Engineer: The target is a carrier domain-containing protein, possibly just one domain of it: MSLSKDKMRADIAEALEIAPEEITDEANLFDLGLDSMRLMSLVMTWQDEGEEGDLSEIWEHQTFGAWWGVVAAQRAGA

The starting design is an 81-residue minibinder: SKEWKQTKKMFKKAPELLKGLPESIARYHMYDFARNAVDRGYAGKEELLELKEIGKNDPYHGEVYEQALDEVIAEYEEENN

Predicted complex (target, then binder):
Amino acid sequence: MSLSKDKMRADIAEALEIAPEEITDEANLFDLGLDSMRLMSLVMTWQDEGEEGDLSEIWEHQTFGAWWGVVAAQRAGA
Amino acid sequence: SKEWKQTKKMFKKAPELLKGLPESIARYHMYDFARNAVDRGYAGKEELLELKEIGKNDPYHGEVYEQALDEVIAEYEEENN
């Protein structure tokens, strides 16, 4: 059970009620309407679905690419 | 309410998720969380006071969480004045 980049994008898009195509790697998610409550809800959802990595670093970033970078680095053993 | 119960559940988990972050980042996210709880209609003054009590007792960032909640409470009172 692992979070994919496409699933992360889809989940964020659903939370923001926008098309996934609007979420590029450079997209600032807070400019697109994200807030800390929705961010917490997304993190809890991903943890409930079995993501075992430490997602706390996501809170320091605002772009989709950076968020995925946090997840990808942990799986690669970075 | 159901929304408030979920909001409080999420708030109680935030300390573990934010404990390693710089205080300024943790403060911002707590402010933004509480601000949105008010804006969505999930929290009024009593609910904000409950969040403040939980936040100030956080072993990692309690002081800045209290500051963030005080700011939202002050805004709430001004908005409902």
């Amino acid at each position: 059970m692992s979070l994919s980049k496409d699933k992360m994008r889809a989940d964020i898009a659903e939370a923001l009620e926008i098309a996934p195509e609007e979420i590029t790697d450079e997209a600032n998610l807070f400019d697109l309407g994200l807030d800390s409550m929705r961010l917490m809800s997304l993190v809890m959802t991903w943890q409930d679905e079995g993501e075992e990595g430490d997602l706390s670093e996501i809170w320091e970033h605002q772009t989709f690419g950076a968020w995925w970078g946090v997840v990808a680095a942990q799986r690669a053993g970075a | 309410s159901k929304e408030w119960k979920q909001t409080k559940k999420m708030f109680k988990k935030a300390p573990e998720l934010l404990k390693g972050l710089p205080e300024s980042i943790a403060r911002y996210h707590m402010y933004d969380f509480a601000r949105n709880a008010v804006d969505r209609g999930y929290a009024g003054k009593e609910e904000l006071l409950e969040l403040k009590e939980i936040g100030k007792n956080d072993p990692y960032h309690g002081e800045v969480y209290e500051q963030a909640l005080d700011e939202v409470i002050a805004e709430y009172e001004e908005e409902n004045n």

Where do they meet?

Analyst: The binder's first two helices cover a mostly helical site, with hydrophobic M37, M40, M44 and W59 alongside polar D35, S36, R38 and E60. All structures and outcomes here are computed predictions, not laboratory measurements.

Engineer: Binder L17, in helix 1, rests on target M40 and W59. What does L17Q do?

Analyst: The modelled interface improves, making this the running best. Glutamine keeps both contacts, reaches target V43 and hydrogen-bonds to W59, which may explain the gain. Binder K9, A14 and R40 also pick up target M44, M40 and M37, respectively.

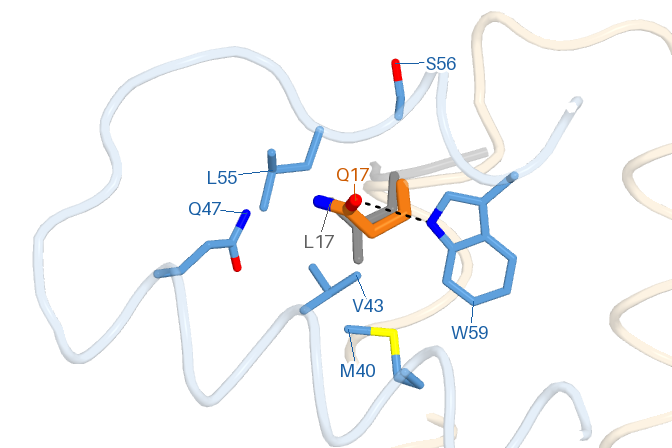
L17Q near target M40, V43 and W59, with the old side chain gray, the new one orange and target residues blue. The close-ups each come from a single predicted structure, whose polar contacts are dashed; the description keeps to bonds found in a majority of the models.

Engineer: What about A14T, L21F and I25E? A14 touches target M40, the loop residue L21 touches W59 and E60, and I25 in helix 2 meets E60.

Analyst: The modelled interface deteriorates sharply, leaving no reliable placement for the binder. A glutamate beside target E60 could be repelled, but the substitutions cannot be separated.

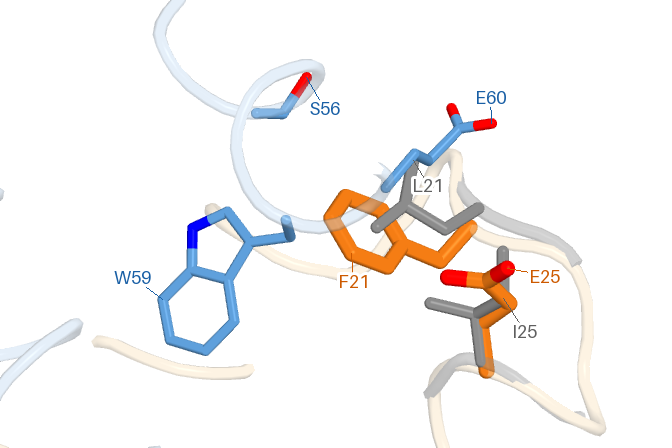
L21F and I25E laid onto the earlier design's pose, near target S56, W59 and E60.

Engineer: And I25Q, D32S and N36K, all in helix 2? I25 meets target E60, D32 hydrogen-bonds to S36, and N36 lies against D35 and M37.

Analyst: Here too it deteriorates greatly. The pose is too uncertain for contacts to tell us why.

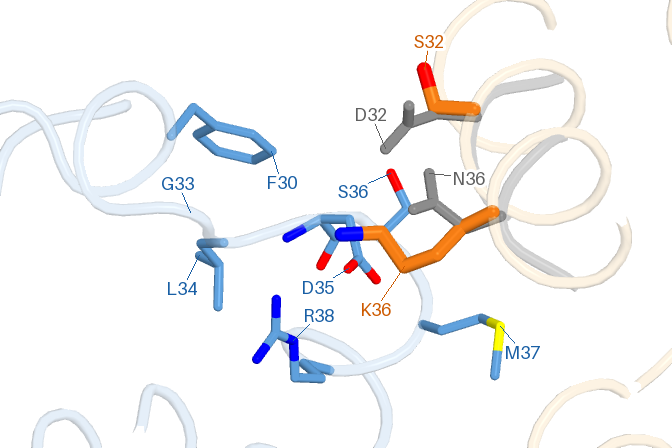
N36K and D32S laid onto the earlier design's pose, near target D35, S36 and M37.

Engineer: Take A14L, N36Q, R40V and Y42L. A14 touches target M40, N36 touches D35, and R40 forms a salt bridge with D35 while close to positively charged R38. Binder N36, R40 and Y42 all contact target M37.

Analyst: This variant improves the modelled interface, and all four substitutions carry forward. L14 spans target M40 and W59, Q36 hydrogen-bonds to D35, and L42 stays on M37. V40 only grazes M37, shedding both the salt bridge and the like-charge pairing, while binder K9 leaves target M44. Fuller hydrophobic packing may contribute, though no substitution is isolated.

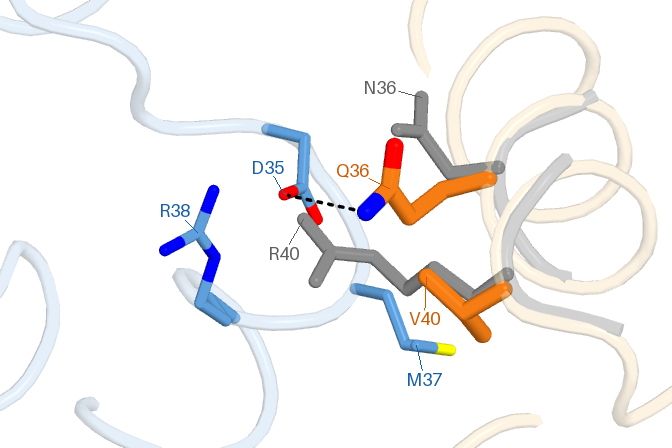
N36Q and R40V beside target D35, M37 and R38.

Engineer: Binder K2 has no lasting contact with the target. How does K2A fare?

Analyst: The modelled interface is essentially unchanged, so K2 stays. Alanine makes no steady contact either, as expected away from the site.

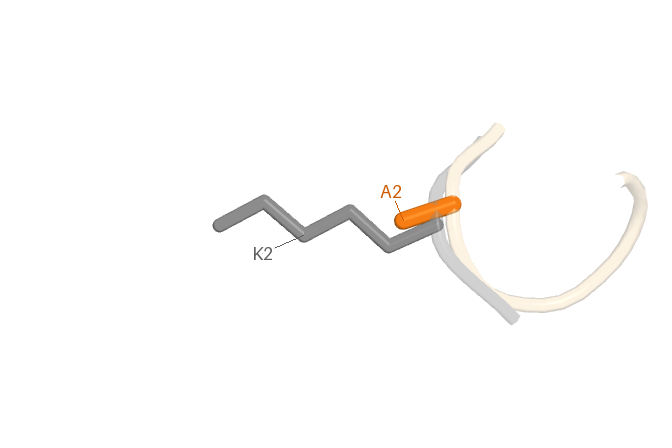
K2A, with no target residue close enough to draw.

Engineer: What of K9A, Q36F, V40I and L42Y? K9 now lacks a steady partner, Q36 hydrogen-bonds to target D35, V40 grazes M37 and L42 rests on it.

Analyst: It holds about level, and the running best stands. F36 lies against target D35, M37 and R38 without the hydrogen bond. Binder I40 and Y42 contact M37, as do T7 and M10. Added packing may offset the lost bond.

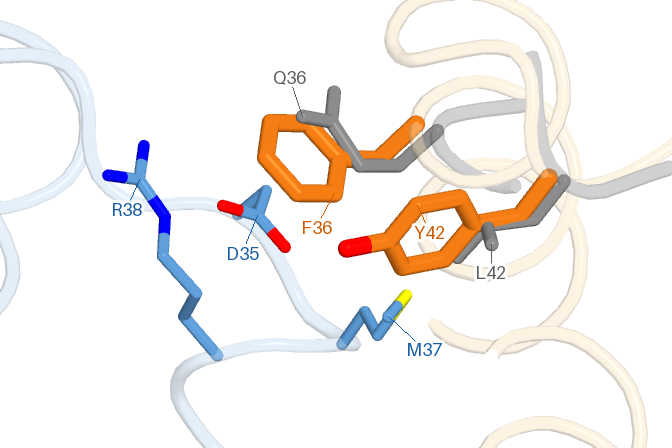
Q36F and L42Y beside target D35, M37 and R38.

Engineer: Consider M10Q, L14I and H29A. M10 touches target S41 and M44, and L14 spans M40 and W59. H29 touches target F30 and hydrogen-bonds to S36 and the W59 backbone.

Analyst: The modelled interface deteriorates severely. Q10 hydrogen-bonds to target S41 and the M37 backbone but leaves M44, and I14 loses W59. A29 makes a backbone hydrogen bond to S36 but loses F30 and the bond to W59. The new polar contacts probably cannot repay those combined losses.

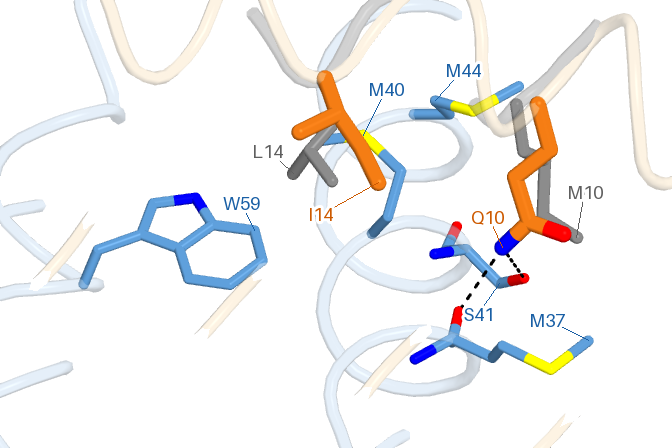
M10Q and L14I among target M37, M40, S41, M44 and W59.

Engineer: Binder Q17 touches target M40 and hydrogen-bonds to W59. What happens with Q17M?

Analyst: There is little change overall, so Q17 remains. Methionine loses that bond but adds target V43, L55 and S56, including a backbone hydrogen bond to S56, while binder F33 loses M40. Broader packing seems able to replace glutamine's bond.

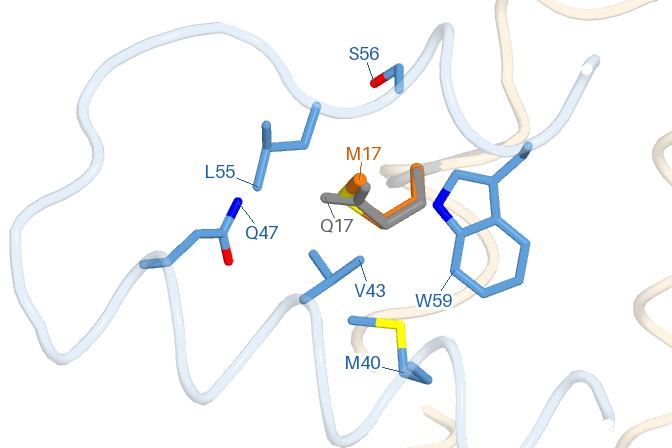
Q17M among target M40, V43, L55, S56 and W59.

Engineer: And Q36K, where the glutamine hydrogen-bonds to target D35 and touches M37?

Analyst: The modelled interface stays about the same, and Q36 is kept. Lysine touches both residues with no hydrogen bond or salt bridge, suggesting that glutamine's bond is dispensable.

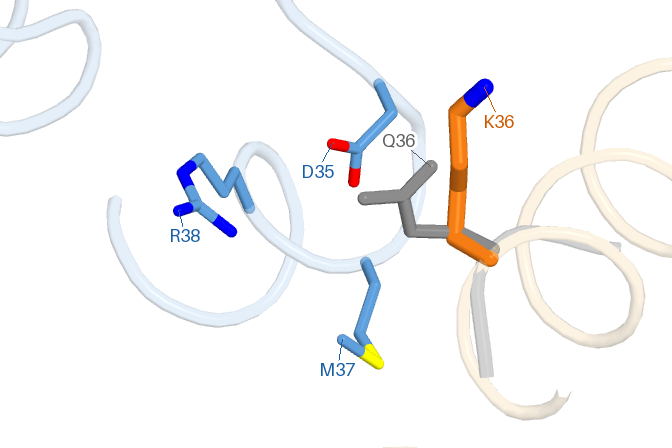
Q36K beside target D35, M37 and R38.

Engineer: How about K13F, L14R and V40A? K13 lies on target M40 and M44, L14 on M40 and W59, and V40 brushes M37.

Analyst: It deteriorates steeply, and no dependable pose emerges. Putting a charged arginine against target M40 and W59 is a plausible cause, but the other substitutions may share the blame.

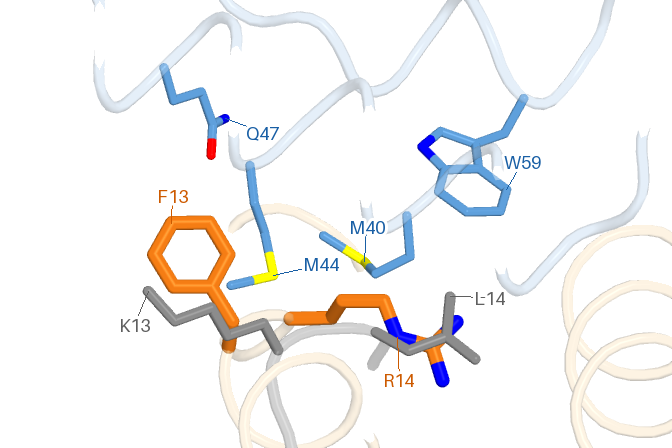
K13F and L14R laid onto the earlier design's pose, near target M40, M44 and W59.

Engineer: What follows from L21F, F33Y and V40K? L21 touches target W59 and E60, F33 covers S36, M37 and M40, and V40 brushes M37.

Analyst: The modelled interface deteriorates greatly. Yet F21 adds target S56 and E57, Y33 keeps the same partners, and K40 forms a salt bridge with D35, albeit near R38. The contacts do not explain so large a loss.

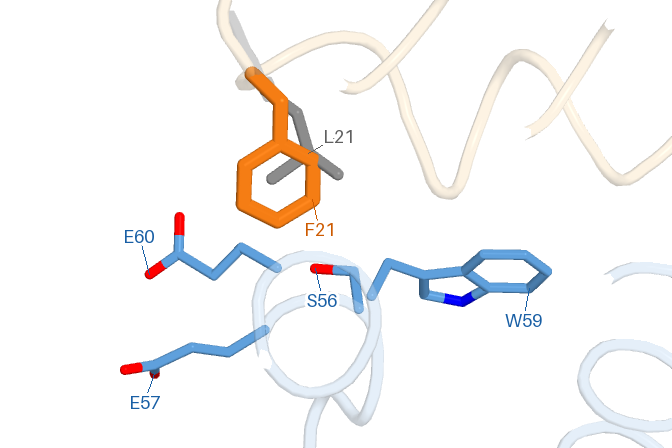
L21F beside target S56, E57, W59 and E60.

Engineer: Take L18V, P22A and F33A. L18 rests on target W59, P22 skims E60, and F33 covers S36, M37 and M40.

Analyst: Again it deteriorates sharply. V18 still reaches target W59, A22 has no stable contact, and A33 keeps only S36 and M37. Smaller side chains at 18 and 33 may leave the interface underfilled, and removing proline may loosen the loop.

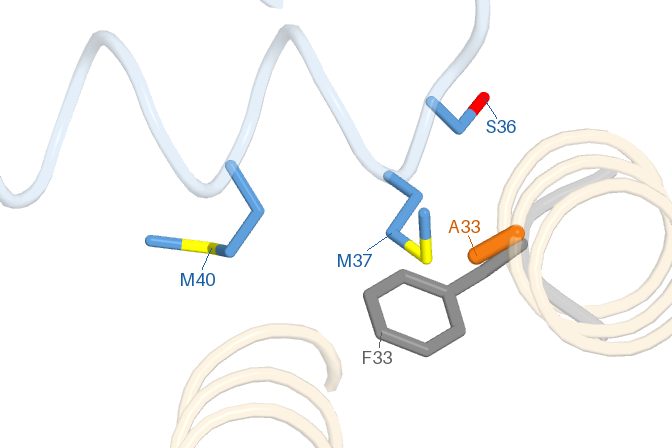
F33A beside target S36, M37 and M40.

Engineer: What does L18S do alone, given that leucine's contact with target W59?

Analyst: The modelled interface deteriorates. Serine has no persistent contact with the target, probably being too short and polar to cover the tryptophan ring.

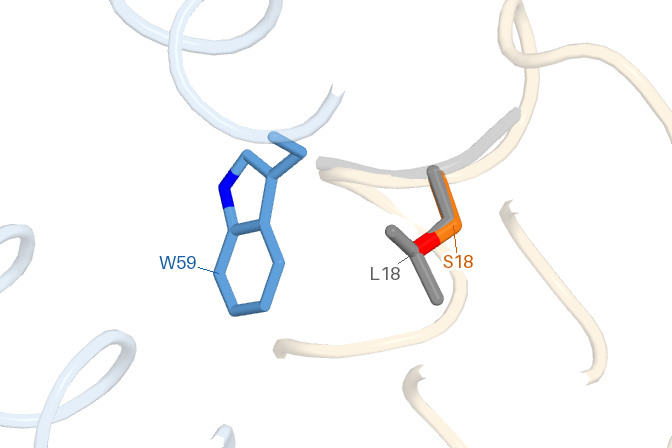
L18S beside target W59.

Engineer: And L14A, E23D, Y28F and D32S? L14 spans target M40 and W59, E23 has no steady partner, Y28 skims F30 and S36, and D32 touches D35 and hydrogen-bonds to S36.

Analyst: With this variant it also deteriorates. A14 hardly reaches its two partners, D23 stays unengaged, F28 settles on target F30, and S32 keeps the bonds to S36. Thinner packing at 14 is a likely contributor, though it is not isolated.

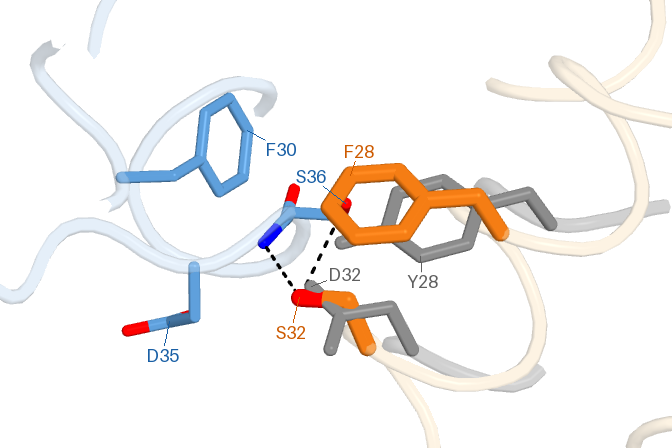
D32S and Y28F near target F30, D35 and S36.

Engineer: Consider P15M, V40R and L42Y. P15 has no regular target contact, V40 brushes target M37, and L42 rests on it.

Analyst: The modelled interface improves, and this becomes the running best. R40 regains the salt bridge to target D35 despite nearby R38. Binder R40, Y42 and now M10 touch M37, while F33 loses target M40. M15 has no steady contact, but replacing proline may stabilize helix 1. Either that or the restored contacts could account for the gain.

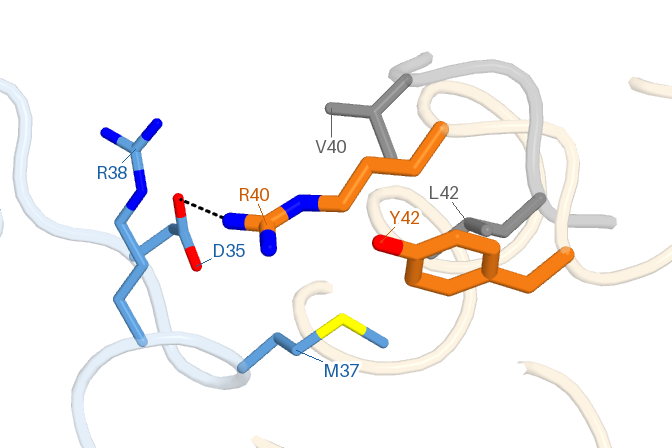
V40R and L42Y beside target D35, M37 and R38.

Engineer: What about L14H, Q17T, F33N and R40Y? L14 and Q17 touch target M40 and W59, with Q17 hydrogen-bonded to W59. F33 covers S36 and M37, and R40 pairs with D35.

Analyst: The modelled interface deteriorates severely. H14 keeps its partners and adds target S36, T17 touches S56 and W59 without the bond, N33 makes only glancing contact, and Y40 loses the salt bridge. Binder M10 and K13 also leave target M44. Greater polarity over the hydrophobic patch probably compounds the lost bonds.

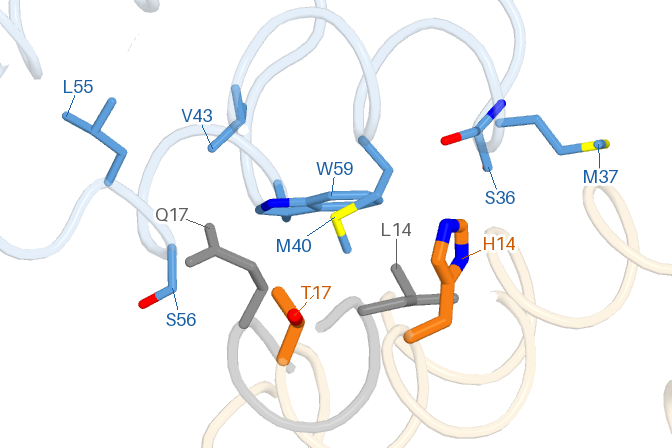
Q17T and L14H among target S36, M40, S56 and W59.

Engineer: Which design is best overall?

Analyst: The one produced by P15M, V40R and L42Y. Its interface is confidently predicted and far better than the starting model's. With 40 and 42 restored, its net substitutions are A14L, P15M, L17Q and N36Q.

Its sequence is: SKEWKQTKKMFKKLMEQLKGLPESIARYHMYDFARQAVDRGYAGKEELLELKEIGKNDPYHGEVYEQALDEVIAEYEEENN

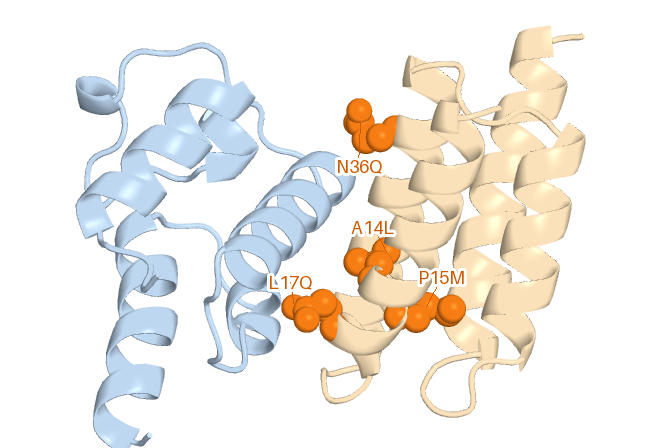
The final complex, with the target pale blue, the binder pale orange and side chains that differ from the start as orange spheres.

Engineer: So what does this target want from a binder?

Analyst: The predictions favor hydrophobic cover for target W59 and the methionines, supplied by binder M10, L14, L18, L21, F33 and Y42, with K13 alongside. Single substitutions give the clearest evidence: leucine beats serine at 18, and glutamine beats leucine at 17, where methionine does about as well as glutamine.

At the polar edge, the favored design has H29 and D32 hydrogen-bonding to target S36, and H29 also bonding to the W59 backbone. Position 36 accepts glutamine or lysine. Binder R40 pairs with target D35, though valine there also appears in an improved variant.

The predictions disfavor combinations that shrink 14, 29 or 33, make 14 or 33 more polar, or put phenylalanine at 21. Each of those warnings rests on grouped substitutions, so the individual costs remain uncertain.